# A nanobody against a PepSY-like domain

The surface this nanobody covers on its target, a PepSY-like domain-containing protein from Pontibacter sp. 172403-2, spans a helix, neighbouring strands and their connecting loops. Every structure and binding outcome here is computed, and nothing has been measured.

Target sequence: MSVSFTSCQGEDVAPQDVPSVVTNTLMSAFPNATDLDWEKKNGSYEADFDIDTVDYEALLDASGKMLQVKHEITEVQLPETVKNTISQNYKDTRIDDAEMVEKGSDKYYQVELESSGPDQKLVFSADGVVQTDISYWD

Starting nanobody: EVQLVESGGGLVQAGESLRLSCAASGSTSGISVVGWYRQPPGKQREGVAAILSAGTANYAESVKGRFAISKANAKNTVYLQMNSLRPEDTAVYYCKVIQGSDHYWGQGTQVTVSS

Structure prediction before any mutation:
Amino acid sequence: MSVSFTSCQGEDVAPQDVPSVVTNTLMSAFPNATDLDWEKKNGSYEADFDIDTVDYEALLDASGKMLQVKHEITEVQLPETVKNTISQNYKDTRIDDAEMVEKGSDKYYQVELESSGPDQKLVFSADGVVQTDISYWD
Amino acid sequence: EVQLVESGGGLVQAGESLRLSCAASGSTSGISVVGWYRQPPGKQREGVAAILSAGTANYAESVKGRFAISKANAKNTVYLQMNSLRPEDTAVYYCKVIQGSDHYWGQGTQVTVSS
């Protein structure tokens, strides 16, 4: 039996097919990036890469503007404000994934919570306030 | 338009420290990345360190643990603290700024590390 399904959520892009302005911005921001892979999504470019052993992701528009950047963090690296909100308002959950997102000069924290119910994907400000107007960046 | 002025270069002995400064002037709103590059004698220009507008700093492997990039937003200035300098760090050091899709370079400052 063959499975001939190709994912339709973003398309891999060879490095030579990424606009040079996009690559130049990324390499300027992350001179130590390794294992770099590109996808094209809705006219923007998404880079997946490592800095040391930490997974990073960056989203750039076609003009080479950095729109947002995120990287994995451990639970210990979350602000105490965020951890307090989780312990108070999301009882009986486990932090499954945590990321710090930079969007311009702003920082946000993305957290995936696991429980016996449905998983929850939440975006927090650095003050521990749940952000309902900011979409979780997968 | 952004103008960049680097300073702080010079001749030092191996193991010593230097601090480079990059002062930005002009229309500086919307800067997303400030970085340092270097061009060693006879080699291509290479990235050294960069700092994002929200403060995340990144480094080339060859300088990690020895160099530290920081910024003073009130002064529109980015610093590169270079500790434990080696002869291999000898280069012209350039400040670079990315503002939207525009890339701006400084004129460079010479760093020479003697053994």

Numbering is sequential along each chain, rather than by an antibody scheme. Each candidate changes the incumbent, the best design so far.

## Ser53Gly

Problem: Suppose we introduce Ser53Gly in CDR2. What happens to binding?

Solution: Predicted binding stays put, and the incumbent remains. The serine's hydrogen bond to the backbone of target Gly104 disappears, while binder Ala54 gains a backbone hydrogen bond to target Glu102, perhaps compensating.

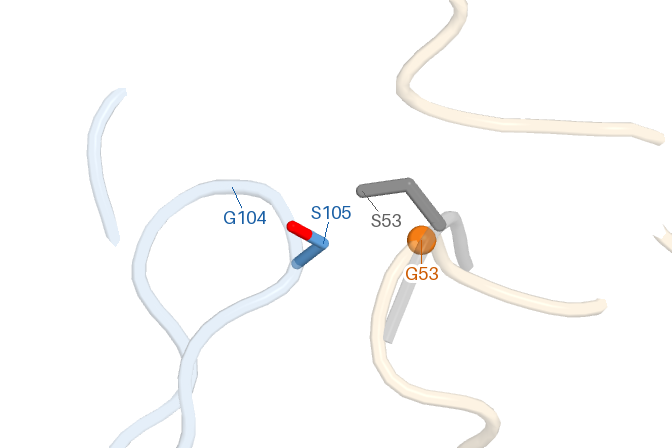
Ser53Gly near target Gly104 and Ser105, with old side chains gray, new ones orange and target residues blue. These views use one predicted model apiece and draw its polar contacts as dashes; only those that persist from model to model count as bonds in the text.

## Thr28Ile, Gly55His and Ala57Phe

Problem: Is a candidate with Thr28Ile in CDR1, plus Gly55His and Ala57Phe in CDR2, a stronger binder than the incumbent?

Solution: No, it is predicted to be far weaker. Only Gly55 touched the target before, grazing Glu102. The candidate has no reliable docked structure, so contacts cannot explain the loss.

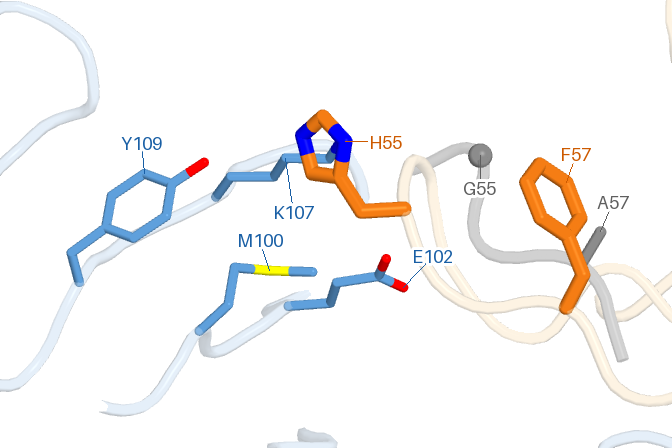
Gly55His and Ala57Phe, overlaid on the incumbent's pose, near target Met100, Glu102 and Lys107.

## Val34Trp and Ser53Leu

Problem: Would Val34Trp in CDR1 with Ser53Leu be preferred for engaging the target?

Solution: Yes, it is predicted to bind better, and becomes the incumbent. Leu53 trades serine's hydrogen bond for packing against target Gly104 and Ser105, and binder Leu52 and Ala54 gain contacts with target Glu102. Position 34 makes no lasting contact either way, but an indirect contribution remains possible.

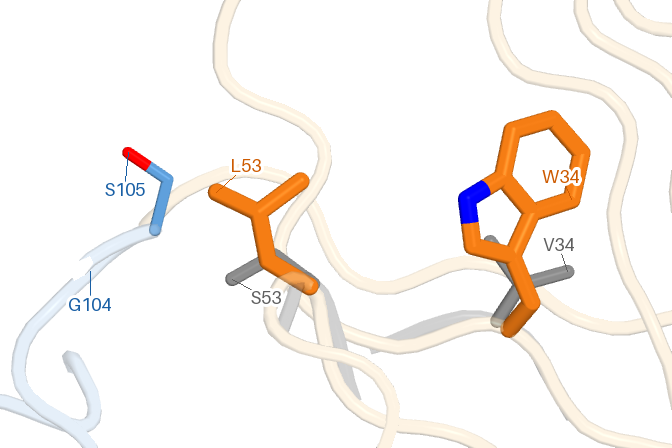
Ser53Leu and Val34Trp, with target Gly104 and Ser105.

## Leu53Asn, Gly55Arg and Thr56Glu

Problem: If we make Leu53Asn, Gly55Arg and Thr56Glu in CDR2, do we lose affinity?

Solution: Yes, predicted affinity falls. Asn53 replaces packing with a hydrogen bond to target Gly104. Glu56 bonds to target Tyr56 but abandons threonine's hydrogen bonds to target Glu102. It also sits near that acid, as Arg55 does near target Lys107, so like charges plausibly repel.

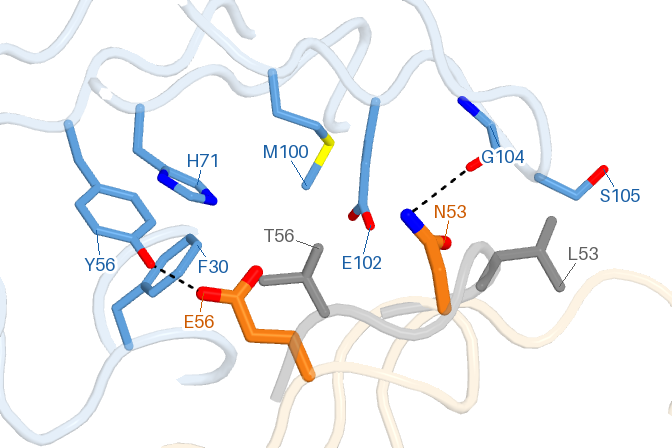
Thr56Glu and Leu53Asn, with target residues including Tyr56, Glu102 and Gly104.

## Leu52Ile, Leu53Phe and Gly55His

Problem: Is a candidate with Leu52Ile, Leu53Phe and Gly55His in CDR2 worse at binding?

Solution: No, it is predicted to be far better, and becomes the incumbent. Phe53 reaches beyond leucine's footprint, covering target Met66, Leu67, Gln68, Val69 and Glu102 as well as Gly104. Ile52 exchanges target Glu102 for Ala29. His55 lies against target Glu102 and Lys107, its backbone bonding to the glutamate. Burying more nonpolar surface probably helps, though the changes share the credit.

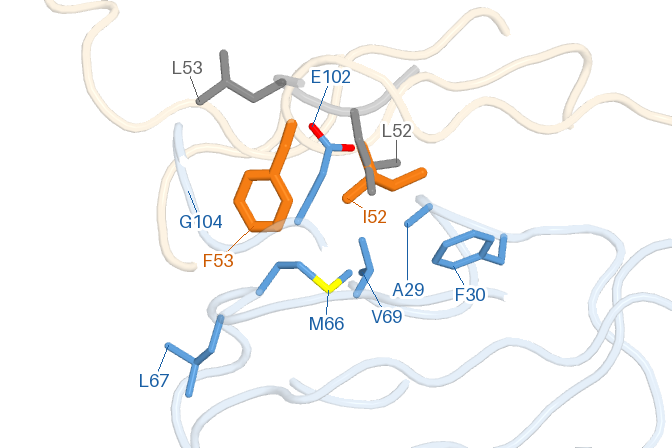
Leu53Phe and Leu52Ile, with target residues including Phe30, Met66 and Val69.

## Ala57Phe

Problem: We introduce Ala57Phe alone in CDR2. How does binding respond?

Solution: Predicted binding increases, giving a new incumbent. Both side chains merely brush target Tyr56. Binder Asn58 gains a hydrogen bond to target Asn32 while Ile52 loses target Val69, so the benefit may be indirect. Phe57 and His55 both appeared in an earlier losing candidate: a combination's result need not apply to its parts.

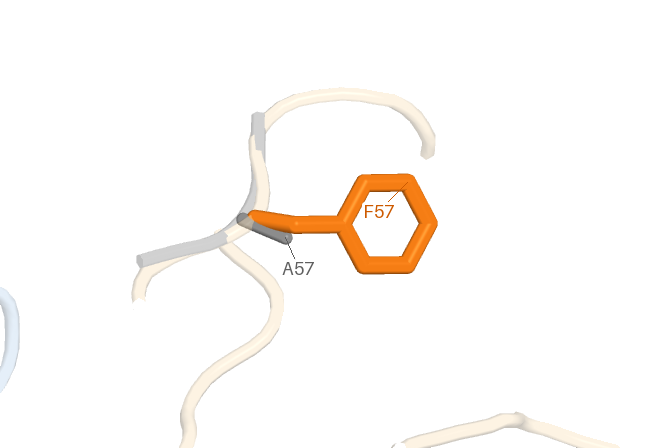
Ala57Phe, with no target residue close enough to draw.

## Val33Ile, Phe53Asp and Thr56Ile

Problem: Do Val33Ile in CDR1, Phe53Asp and Thr56Ile make a stronger binder?

Solution: No, a far weaker one is predicted, with no dependable binding geometry. Val33 rested against target Ala29. Aspartate replaces the ring on a largely nonpolar patch, and isoleucine lacks the hydroxyl Thr56 offered target Glu102. Any of these changes could contribute.

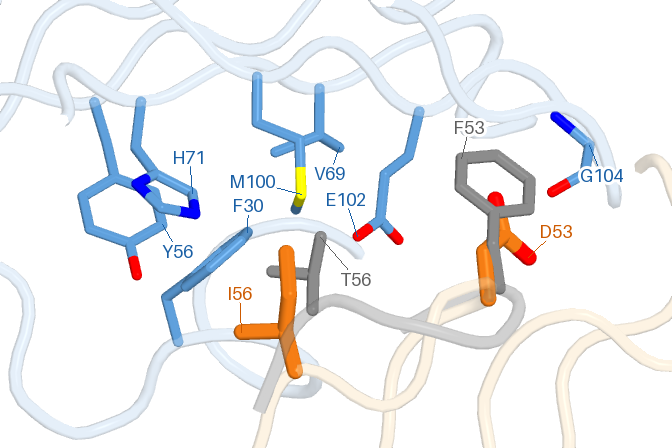
Thr56Ile and Phe53Asp, with target residues including Val69 and Glu102.

## Phe53Ser

Problem: Would Phe53Ser, restoring the starting residue, be preferred?

Solution: No, the incumbent is predicted to bind far better. Serine hydrogen-bonds to target Glu102 but gives up the stretch from Met66 to Val69, and binder Thr56 loses target Phe30. This isolated change suggests that a small polar group cannot replace the ring's broad packing.

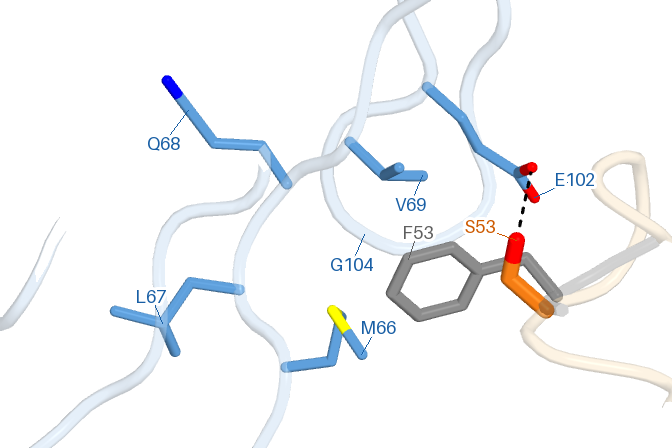
Phe53Ser beside target Met66 through Val69, Glu102 and Gly104.

## Phe53Ile, Ala54Gln and Asn58Asp

Problem: Do Phe53Ile, Ala54Gln and Asn58Asp in CDR2 cost us affinity?

Solution: Yes, predicted affinity falls sharply. Ile53 is hydrophobic but misses target Leu67, Val69 and Gly104. Gln54 keeps the backbone bond to target Glu102. Asp58, lacking asparagine's amide donor, loses hydrogen bonds to target Ala29 and Asn32. Both losses plausibly matter.

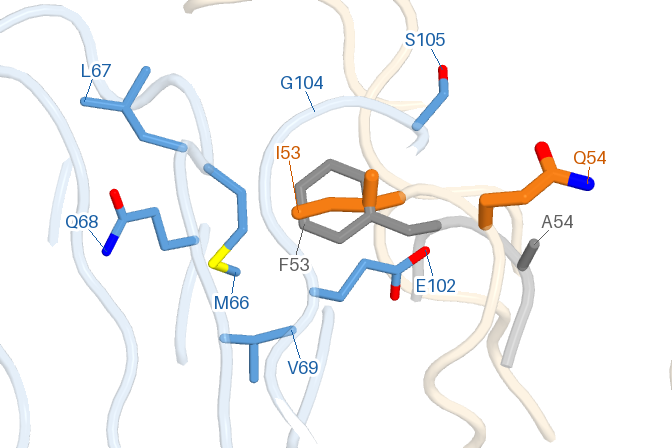
Phe53Ile and Ala54Gln, with target residues including Leu67, Val69 and Glu102.

## Tyr59Phe

Problem: Is Tyr59Phe, which removes a hydroxyl in CDR2, worse at binding?

Solution: Yes, far worse in the prediction. Phe59 keeps the backbone bond to target Asn32 and adds packing against Pro31 and Asn32, so local contacts do not explain it. Binder Ala54 and His55 lose their backbone bonds to target Glu102, suggesting that the loop shifts.

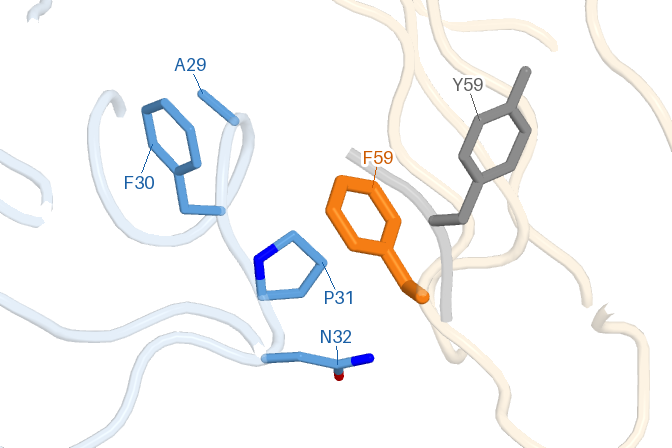
Tyr59Phe beside target Ala29 through Asn32.

## Gly100Phe

Problem: Suppose we introduce Gly100Phe in CDR3. What happens to binding?

Solution: Predicted binding holds level, and the incumbent stays. Glycine skimmed target Gly64 and Lys65, whereas the ring settles against Lys65. That extra contact apparently adds little.

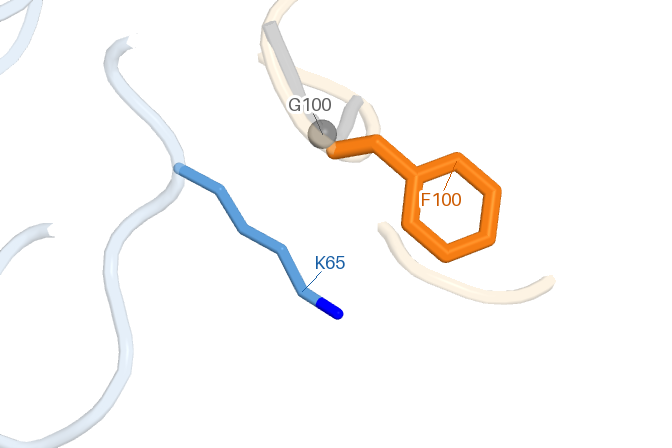
Gly100Phe beside target Lys65.

## His103Tyr

Problem: Does His103Tyr in CDR3 give a stronger binder?

Solution: No, it is predicted to be weaker. Histidine lies against target Asn24 and hydrogen-bonds to Thr25. Tyrosine keeps the packing and bonds to the backbone of both. The longer side chain may suit this helix less well, but the contacts show no clear cause.

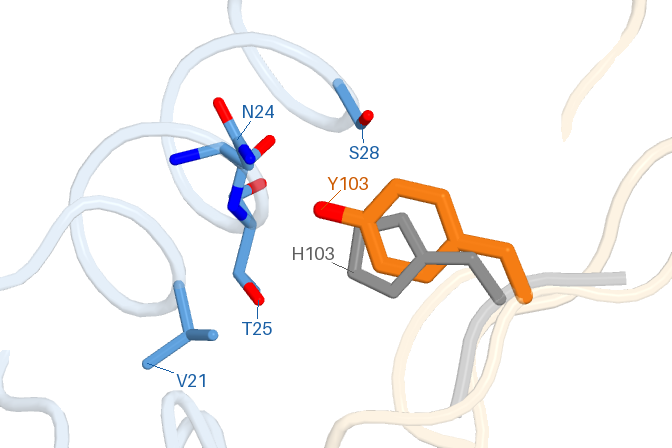
His103Tyr, with target residues including Asn24 and Thr25.

## Ile52Leu and Thr56Asn

Problem: Would Ile52Leu with Thr56Asn in CDR2 be preferred?

Solution: No, the incumbent is predicted to bind far better. Leu52 keeps isoleucine's contacts and adds target Val69. Asn56 loses Val69 and its own backbone bond to target Glu102, though its side chain still bonds there. Binder Ala54 and His55 lose their backbone bonds too, so a disturbed grip on the glutamate is a likely cause.

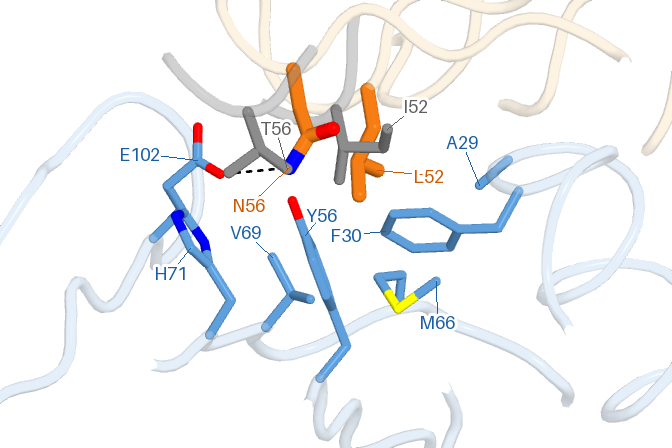
Ile52Leu and Thr56Asn, with target residues including Phe30, Val69 and Glu102.

## Tyr59Ser and Ser101Arg

Problem: If we make Tyr59Ser in CDR2 and Ser101Arg in CDR3, do we lose affinity?

Solution: Yes, predicted affinity drops. Ser59 loses the backbone bond to target Asn32, while Arg101 touches target Ser63 as serine did. Tyrosine may help position the loop, although this pair does not isolate its role.

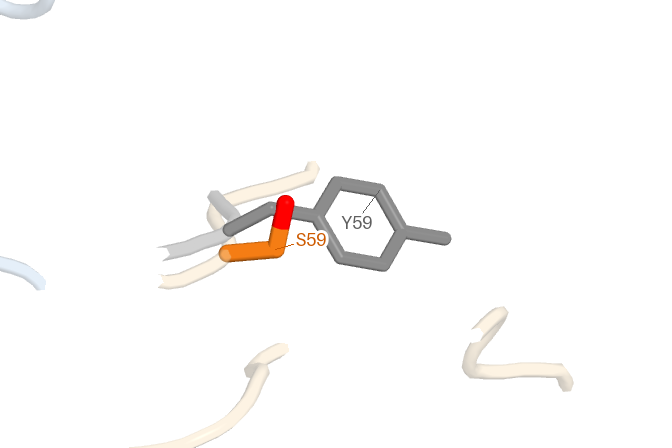
Tyr59Ser, with no target residue near enough to show.

## His55Ser, Tyr59Gly and Ile98Arg

Problem: Is a candidate with His55Ser and Tyr59Gly in CDR2, plus Ile98Arg in CDR3, worse at binding?

Solution: Yes, it is predicted to be far worse, and no trustworthy complex emerges. The replaced residues met target Glu102 and Lys107, Asn32, and Thr25, respectively. Lost packing, a looser loop or the added charge could each be responsible.

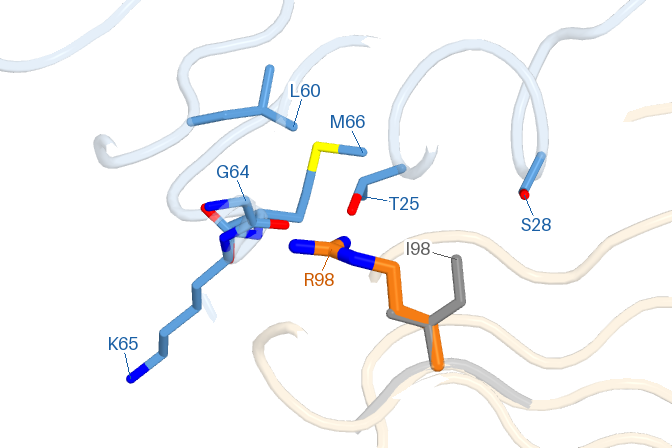
Ile98Arg, overlaid on the incumbent's pose, near target residues including Thr25, Ser28 and Lys65.

## What this target wants from a binder

The best design carries Val34Trp, Leu52Ile, Ser53Phe, Gly55His and Ala57Phe. It is predicted to bind far better than the start, with a confidently modelled interface.

Final nanobody: EVQLVESGGGLVQAGESLRLSCAASGSTSGISVWGWYRQPPGKQREGVAAIIFAHTFNYAESVKGRFAISKANAKNTVYLQMNSLRPEDTAVYYCKVIQGSDHYWGQGTQVTVSS

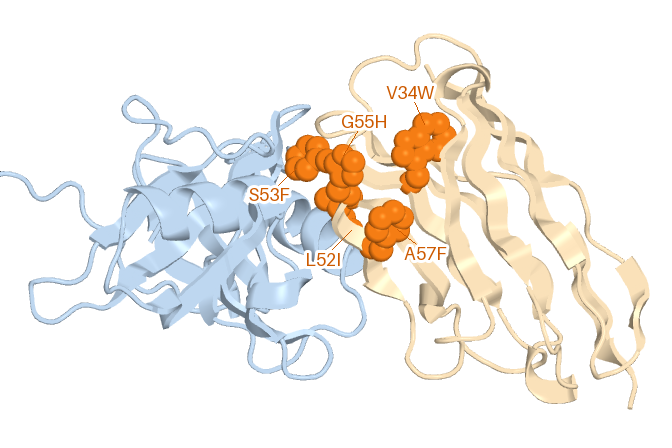
The final complex, with the target pale blue, the binder pale orange and changed side chains as orange spheres.

The predictions favor an interface centred on CDR2. Binder position 53 wants a broad aromatic ring over target Met66 through Val69, with hydrophobic Ile52 against target Ala29, Phe30 and Met66. Binder Ala54, His55 and Thr56 hold target Glu102 through their backbones and threonine's hydroxyl. Asn58 supplies an amide toward target Ala29 and Asn32, tyrosine is preferred at 59, and Phe57 seems to help indirectly.

Along the target's helix, the favored design keeps binder Val33, Tyr37, Lys96, Ile98 and His103. The predictions discourage small polar side chains at 53, replacing Tyr59, tyrosine at 103, and combinations that put like charges near target Glu102 and Lys107 or loosen the backbone bonds to that glutamate.